Q: What surface does this nanobody cover on its target, the phospholipid-binding protein from Psychrobacter?

A: It covers a set of strands and neighbouring loops, where hydrophobic side chains lie among several acidic ones. All structures and binding effects here are computed, not measured, and may be mistaken.

Q: The target sequence is: MAKKVPEGQQCLNYNGKSPATPSMTVSNIPTGAESLVFVYNDVSNKRMQHGGHGIVEFALPEGATSAEVPRVFGHTYEVPVGIEMVAEYRNRKGEAGGAYKPPCSGGKNHLYTVDVQAWQGDSVLAETTVEMGRY

The starting nanobody is: QVQLVESGGGLVQAGGSLRLSCAASGFPFKDYTMRWYRQAPGKEREWVAAILGGSGYTYYADSVKGRFTISRDNAKNTVYLQMNSLKPEDTAVYYCNVFVFDSGGTLRKYWGQGTQVTVSA

A model of the two together, with the target as the first chain:
Amino acid sequence: MAKKVPEGQQCLNYNGKSPATPSMTVSNIPTGAESLVFVYNDVSNKRMQHGGHGIVEFALPEGATSAEVPRVFGHTYEVPVGIEMVAEYRNRKGEAGGAYKPPCSGGKNHLYTVDVQAWQGDSVLAETTVEMGRY
Amino acid sequence: QVQLVESGGGLVQAGGSLRLSCAASGFPFKDYTMRWYRQAPGKEREWVAAILGGSGYTYYADSVKGRFTISRDNAKNTVYLQMNSLKPEDTAVYYCNVFVFDSGGTLRKYWGQGTQVTVSA
């Protein structure tokens, strides 16, 4: 069955209710990973692929093989402790920016994904893509 | 080809100032977030400051807030770190950093070679 973005987790323009990144526990983190990078995408929109919805980095405790990653709220530059912005989301000229843009297609059934990368220094030790859902 | 080259380090007395530069090439500089890190002898590399592409929004580690200012000149493809009220604990090699998507859509991380900052008592 096709996963849908939960009601209220879409952008504020379409009546989102405190929308944020999905709750996520990342497991099977390779030994030696120092951080996780999350790349948020609308893969149905060329302009919003490759992190168009924001990119953040989460610092891992030394030796972590799993992590509970804090949610990042949409439409704000404020990020939780342990999170750093790698790229703000893409927006139209004059729109307010932020670390994460929630799904914002207006219900056109776009597919939203997050790429999760485990980094050590300059190397990606592992990568997976998780479907967030359609909206 | 992405390249980052830091400069402007040196020896300075406590309370003094230095301005670091990071010259960037090989990517659309104005659209990318530039970051400064530092690594003191015997310690892990730590984040210092960042300036976002596009908006130019800046943010800082608590240890440098109010003393350091990050800025960029998109016409010169250069990011700066103005360091004021320097303390001996600011002694470190300072690195600039960027994440860039390559032509195949893969996110890559790049570092410069670093520039040494030494703050004497």

How do we compare variants?

A: Each is built on the best design so far, the reference, and judged against it. Replacements are always in the binder, and numbering runs sequentially along each chain, without an antibody scheme.

Q: Phe29Val, in CDR1, would impair recognition of the target. True?

A: Not true; recognition is predicted to improve. Neither side chain makes a lasting contact with the target, and the binder's Trp111 loses a hydrogen bond to target Asp122, so the contacts do not explain the gain. This variant becomes the reference.

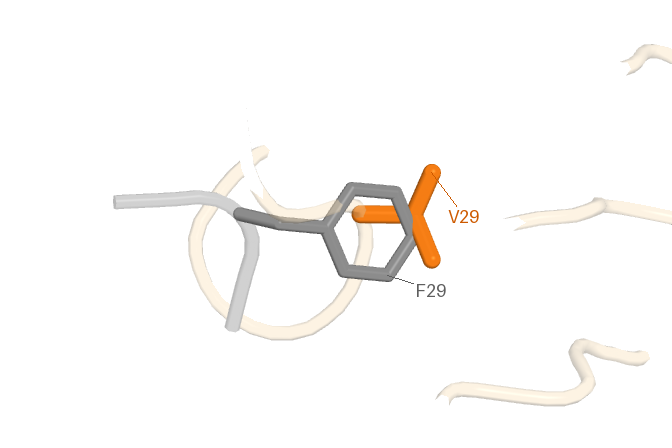
Phe29Val, with no target residue near enough to draw; close-ups show the old side chain in gray, the new in orange and target residues in blue. In every panel, a dashed line is a polar contact in that particular model; some don't hold up in repeat predictions, and the text doesn't count them.

Q: Predict the consequence of Tyr57Phe, in CDR2, for target engagement.

A: Much weaker engagement is expected. Tyrosine rests against target Tyr77 and Met85, whereas phenylalanine keeps only Tyr77, although the binder's Trp111 regains its hydrogen bond. The hydroxyl may help seat the ring against Met85. Tyr57 stays.

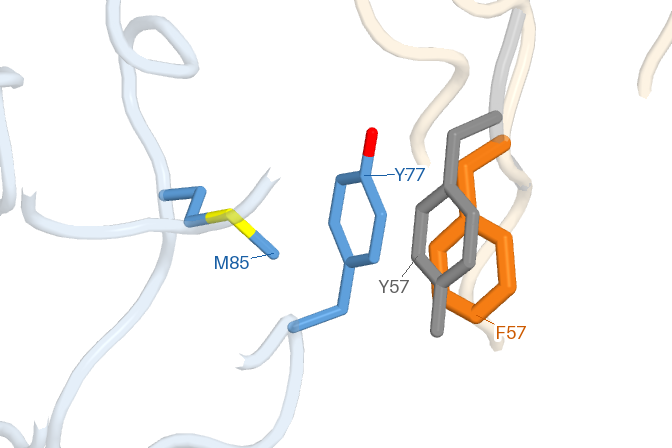
Tyr57Phe beside target Tyr77 and Met85.

Q: If you tried Ser55Glu in CDR2 with Leu107Glu in CDR3, what outcome for binding would you anticipate?

A: A steep predicted decline, with no reliable placement of the binder. Ser55 hydrogen-bonds to target Glu88 through backbone and side chain, while Leu107 grazes a largely hydrophobic patch including target Val37, Ile55 and Trp119. One new carboxylate would face another acid and the other a greasy surface, so either could be responsible. Both are dropped.

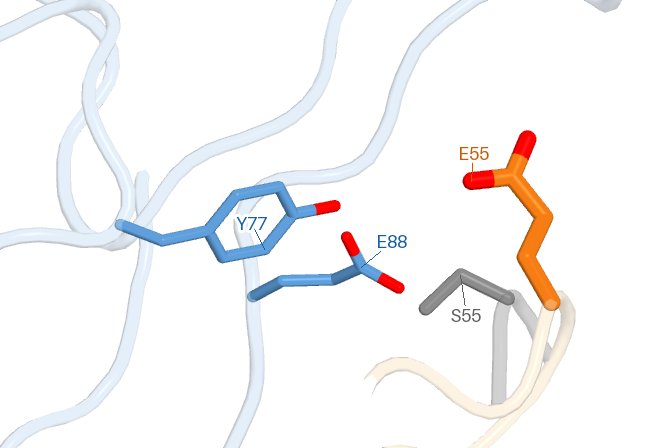
Ser55Glu, laid onto the earlier design's pose, with target Tyr77 and Glu88.

Q: Lys109His, in CDR3, would impair recognition. True?

A: True, recognition is predicted to suffer badly, and the complex has no dependable pose. Lys109 forms a salt bridge with target Glu57, lies against Trp119 and Asp122, and hydrogen-bonds to the Gly121 backbone. Histidine is shorter and mostly uncharged, so it probably cannot do these jobs. Lysine stays.

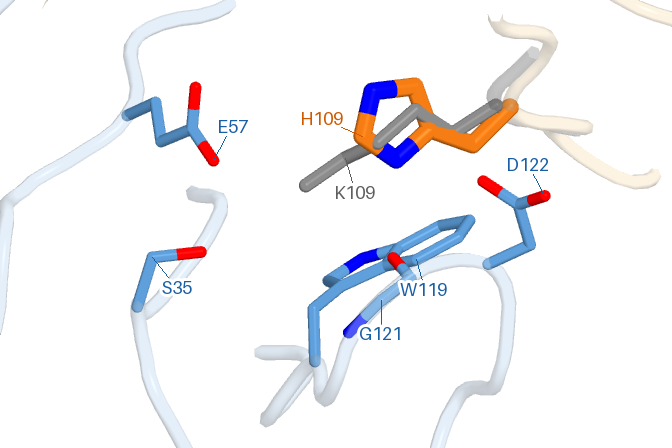
Lys109His among target Glu57, Trp119, Gly121 and Asp122.

Q: Predict the consequence of Gly54Lys with Tyr59Asp, both in CDR2.

A: Probably stronger engagement, by the prediction. Gly54 has no persistent contact, but Lys54 makes a backbone hydrogen bond to target Glu88. Asp59 gives up the tyrosine's packing against target Met85 and gains no partner. The new bond may outweigh that loss, though neither replacement is seen alone. Both enter the reference.

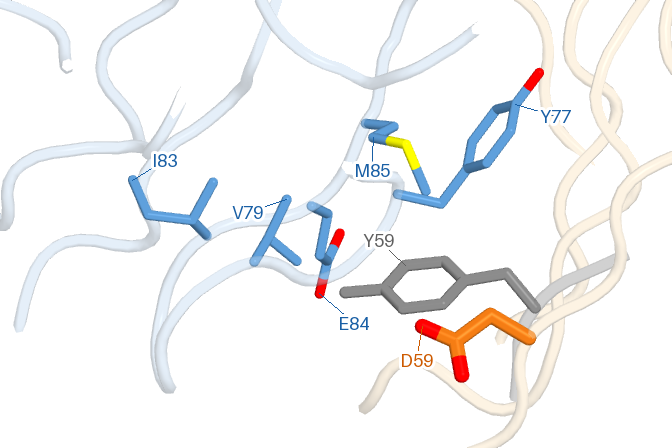
Tyr59Asp near target Tyr77, Glu84 and Met85.

Q: What would you anticipate from Ser55Val with Tyr57Arg?

A: A large drop in predicted binding, with the pose left uncertain. Valine lacks the hydroxyl that serine offers target Glu88, and arginine removes the ring lying against target Tyr77 and Met85. Either loss could unsettle CDR2, and the reference keeps both residues.

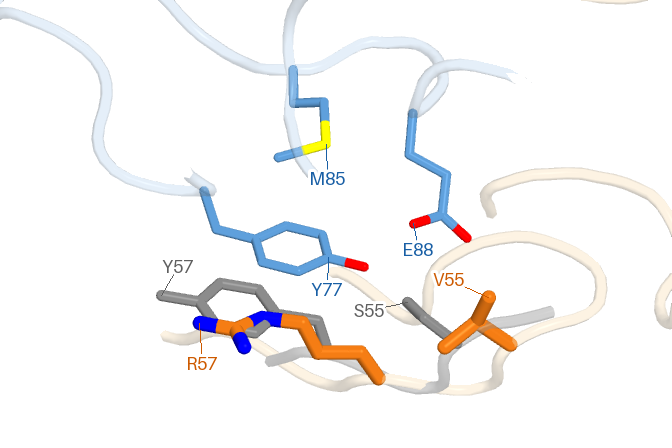
Ser55Val and Tyr57Arg with target Tyr77, Met85 and Glu88.

Q: Arg108Ile, in CDR3, would impair recognition. True?

A: True, modelled recognition is weaker. Both side chains only brush target Trp119, so the contacts offer no explanation. Losing positive charge near an acidic surface is one possibility. Arg108 stays.

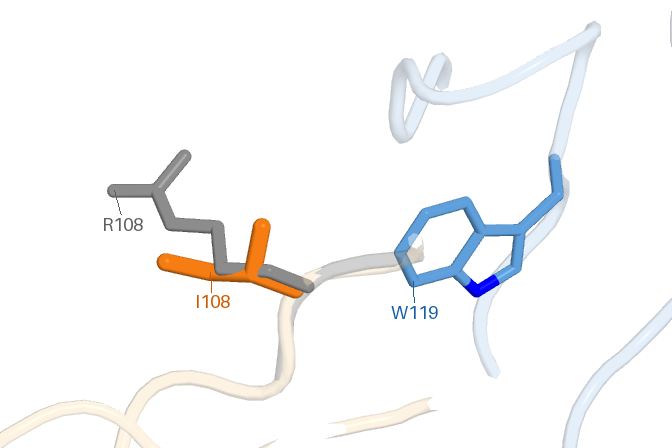
Arg108Ile near target Trp119.

Q: Predict the consequence of Phe99Trp, in CDR3.

A: Engagement is computed to be far weaker. Tryptophan meets the same target residues as phenylalanine: Val37, Glu57, Val86 and Trp119. However, the binder's Arg35 trades its salt bridge with target Glu57 for backbone bonds to Met85 and Val86, and the binder's Thr33 loses its bond to Val86. The bigger ring seems to displace its polar neighbours. Phe99 stays.

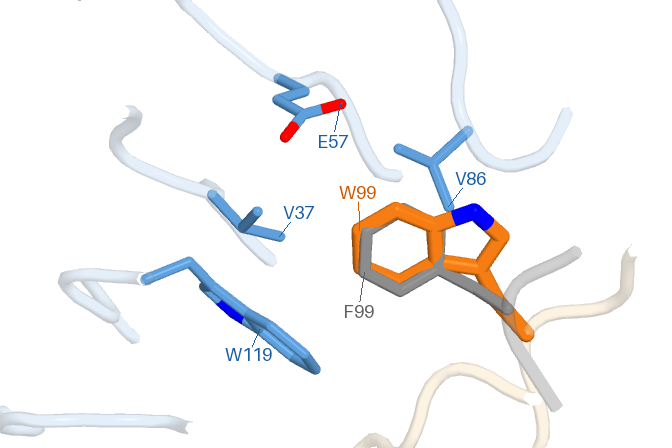
Phe99Trp against target Val37, Glu57, Val86 and Trp119.

Q: If you tried Arg35Leu in CDR1 with Tyr57Lys, what would you anticipate?

A: A severe decline in predicted binding, and no trustworthy pose. Arg35 forms salt bridges with target Glu57 and Glu84, which leucine cannot supply. Lysine at 57 also removes the aromatic packing against target Tyr77 and Met85. The two effects cannot be separated, and neither replacement is kept.

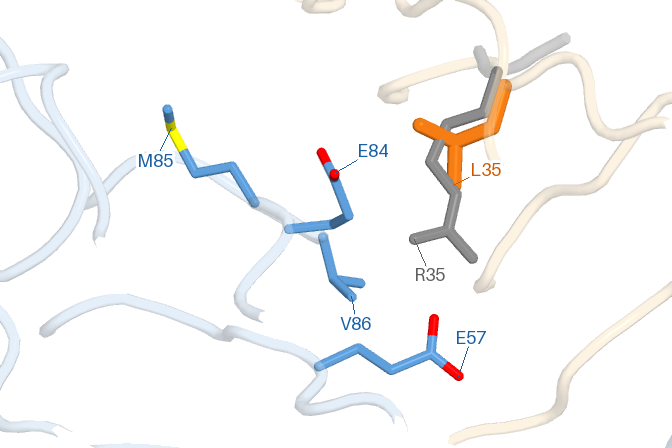
Arg35Leu with target Glu57, Glu84, Met85 and Val86.

Q: Gly53Pro in CDR2 with Leu107Tyr in CDR3 would impair recognition. True?

A: True, the predicted impairment is large, and the binder's position becomes uncertain. Gly53 sits at the edge of target Glu88, and Leu107 lies against target Trp119. Proline may force a different loop shape, or tyrosine may be too bulky. The reference is unchanged.

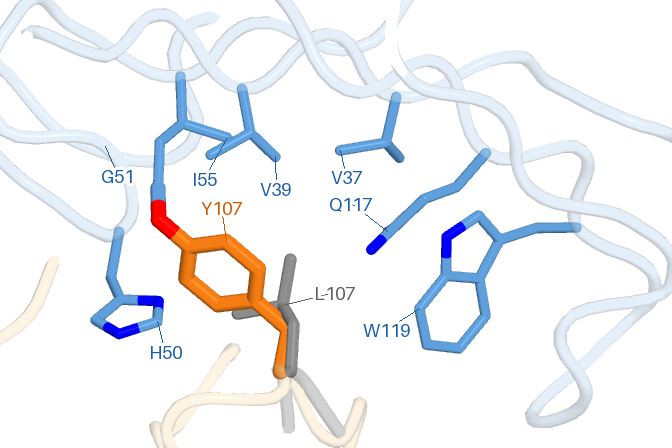
Leu107Tyr near target Val37, Val39, Ile55 and Trp119.

Q: Predict the consequence of Leu52Met in CDR2 with Phe101Leu in CDR3.

A: Stronger engagement is expected. Met52 keeps leucine's packing with target Met85 and Glu88 but leaves Tyr77, which now hydrogen-bonds to the binder's Ser55. Leu101 keeps target His50 but releases Ile55, which the binder's Leu107 takes up. A flexible chain and a smaller one may let their neighbours settle better, though the credit cannot be divided. Both join the reference.

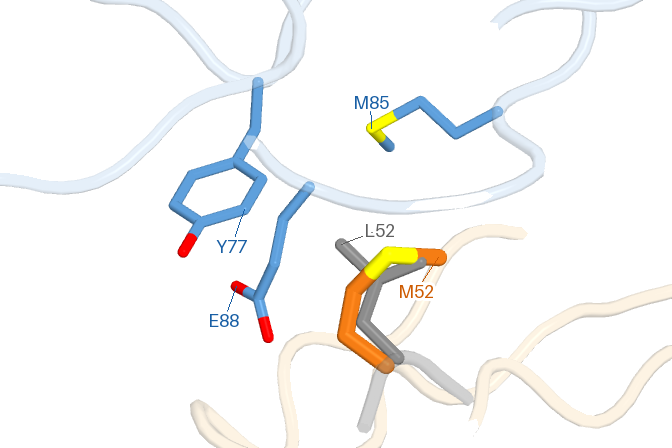
Leu52Met beside target Tyr77, Met85 and Glu88.

Q: What outcome would you anticipate from Met52Arg?

A: A decline in predicted binding. Arginine keeps the contact with target Met85, loses Glu88, and adds a salt bridge to Glu84 and a hydrogen bond to the Tyr77 backbone. But the binder's Arg35 loses its own salt bridge to Glu84, and the binder's Tyr37 and Thr33 lose hydrogen bonds. The new charge appears to compete for an acid that already has partners. Met52 stays.

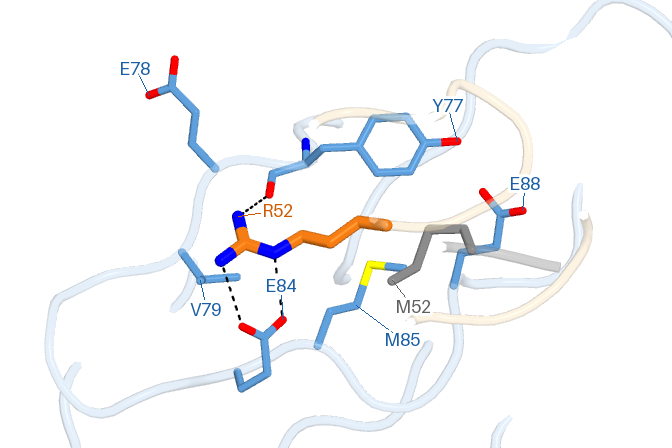
Met52Arg with target Tyr77, Glu84, Met85 and Glu88.

Q: Thr33His with Arg35Asn, both in CDR1, would impair recognition. True?

A: True, computed recognition falls sharply. His33 still touches target Val86, but its hydrogen bond moves from that residue's backbone to Met85's. Short, neutral Asn35 loses both salt bridges, to target Glu57 and Glu84. The binder's Tyr37 also lets go of Glu84, and its Tyr57 of Met85. The missing charge is a plausible cause, but histidine may contribute. Neither is kept.

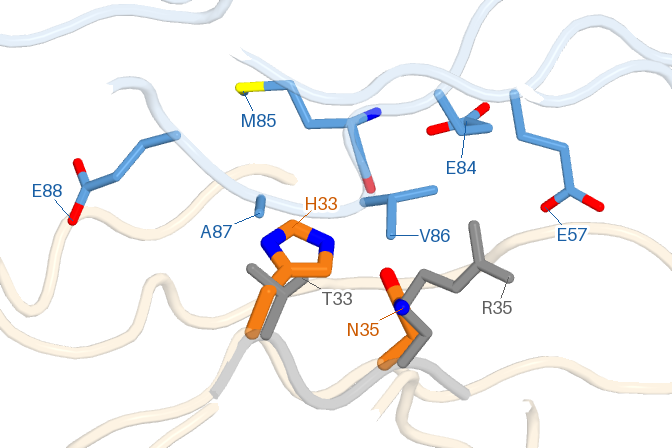
Thr33His and Arg35Asn with target Glu57, Glu84, Met85 and Val86.

Q: Predict the consequence of Gly105Tyr with Arg108Ile, both in CDR3.

A: The prediction is much weaker engagement. Tyr105 leans on target His50 but loses the backbone hydrogen bond that glycine makes to it, perhaps because the loop needs glycine's flexibility. Position 108 still just skims target Trp119. Arg108Ile is unfavorable alone in an earlier reference, so tyrosine cannot take all the blame. Both are dropped.

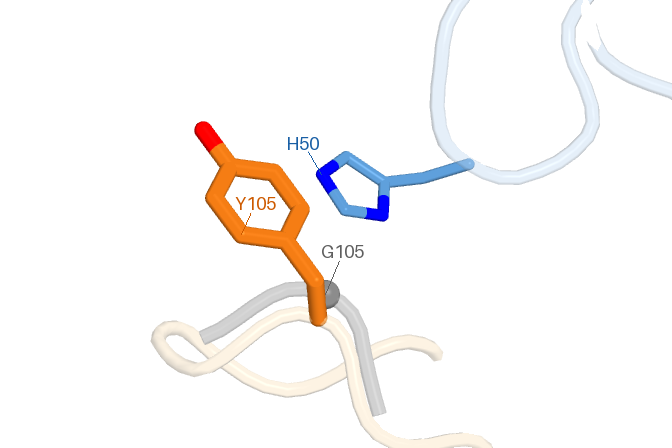
Gly105Tyr beside target His50.

Q: If you tried Lys54Arg in CDR2 with Gly104Phe in CDR3, what would you anticipate?

A: Essentially no change in predicted binding. Arg54 retains the backbone bond to target Glu88 and adds hydrogen bonds and packing with target Asn91. Phe104, like glycine, hardly reaches target His50. The added contacts may be worth little, or the replacements may offset each other. The reference stands.

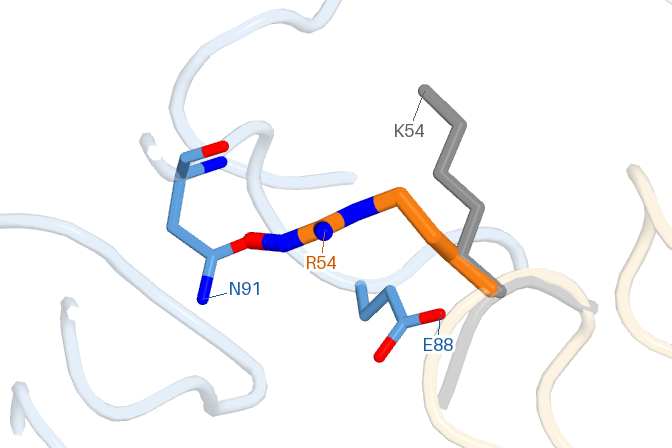
Lys54Arg with target Glu88 and Asn91.

Q: Ser55Ala with Lys109Arg would impair recognition. True?

A: True, and the predicted loss is large. Ala55 loses serine's hydrogen bonds to target Tyr77 and Glu88, while Arg109 preserves lysine's contacts with target Glu57, Trp119 and Gly121. The binder's Thr33 and Leu107 gain contacts, but its Tyr37 leaves target Glu84 and its Tyr57 leaves Met85. Losing serine looks the likelier cause, although arginine is not cleared. Neither is kept.

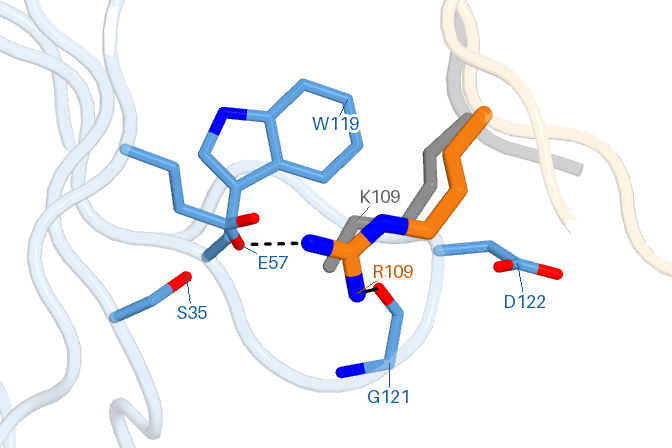
Lys109Arg among target Glu57, Trp119, Gly121 and Asp122.

Q: Which design is best overall?

A: The one carrying Phe29Val, Leu52Met, Gly54Lys, Tyr59Asp and Phe101Leu. It is predicted to bind far better than the start, with a confidently modelled interface.

Its sequence is: QVQLVESGGGLVQAGGSLRLSCAASGFPVKDYTMRWYRQAPGKEREWVAAIMGKSGYTDYADSVKGRFTISRDNAKNTVYLQMNSLKPEDTAVYYCNVFVLDSGGTLRKYWGQGTQVTVSA

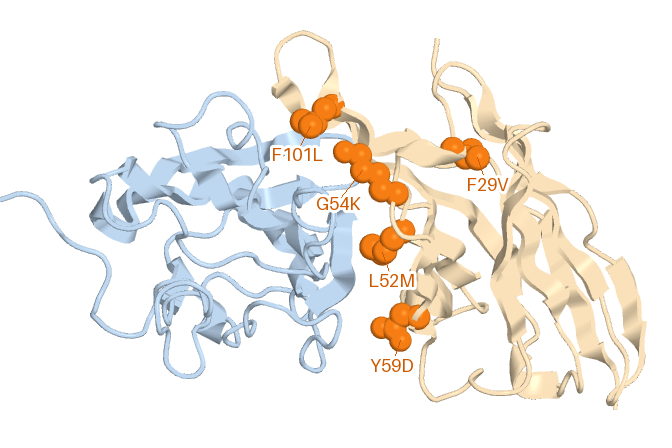
The final complex, with the target pale blue, the binder pale orange and side chains that differ from the start as orange spheres.

Q: What does this target want from a binder?

A: The predictions favor long, positive side chains facing its acids: binder Arg35 for target Glu57 and Glu84, and binder Lys109 for Glu57. Binder Tyr37 adds a hydrogen bond to Glu84, and Thr33 one to the target's Val86 backbone. In CDR2, they favor a small hydroxyl at 55 for target Tyr77 and Glu88, tyrosine at 57 against Tyr77 and Met85, and a flexible, uncharged chain at 52. In CDR3, they favor phenylalanine at 99 against target Val37, Val86 and Trp119, leucines at 101 and 107 for target His50 and Ile55, and glycine at 105.

Single replacements argue against enlarging Phe99, removing the Tyr57 hydroxyl, giving up the charge at 108 or 109, and adding an arginine at 52. Paired replacements suggest, less firmly, leaving Arg35 and Ser55 alone and avoiding proline at 53 or an acid or bulky ring at 107. Across these predictions, a new contact is seldom worth disturbing the existing salt bridges and hydrogen bonds.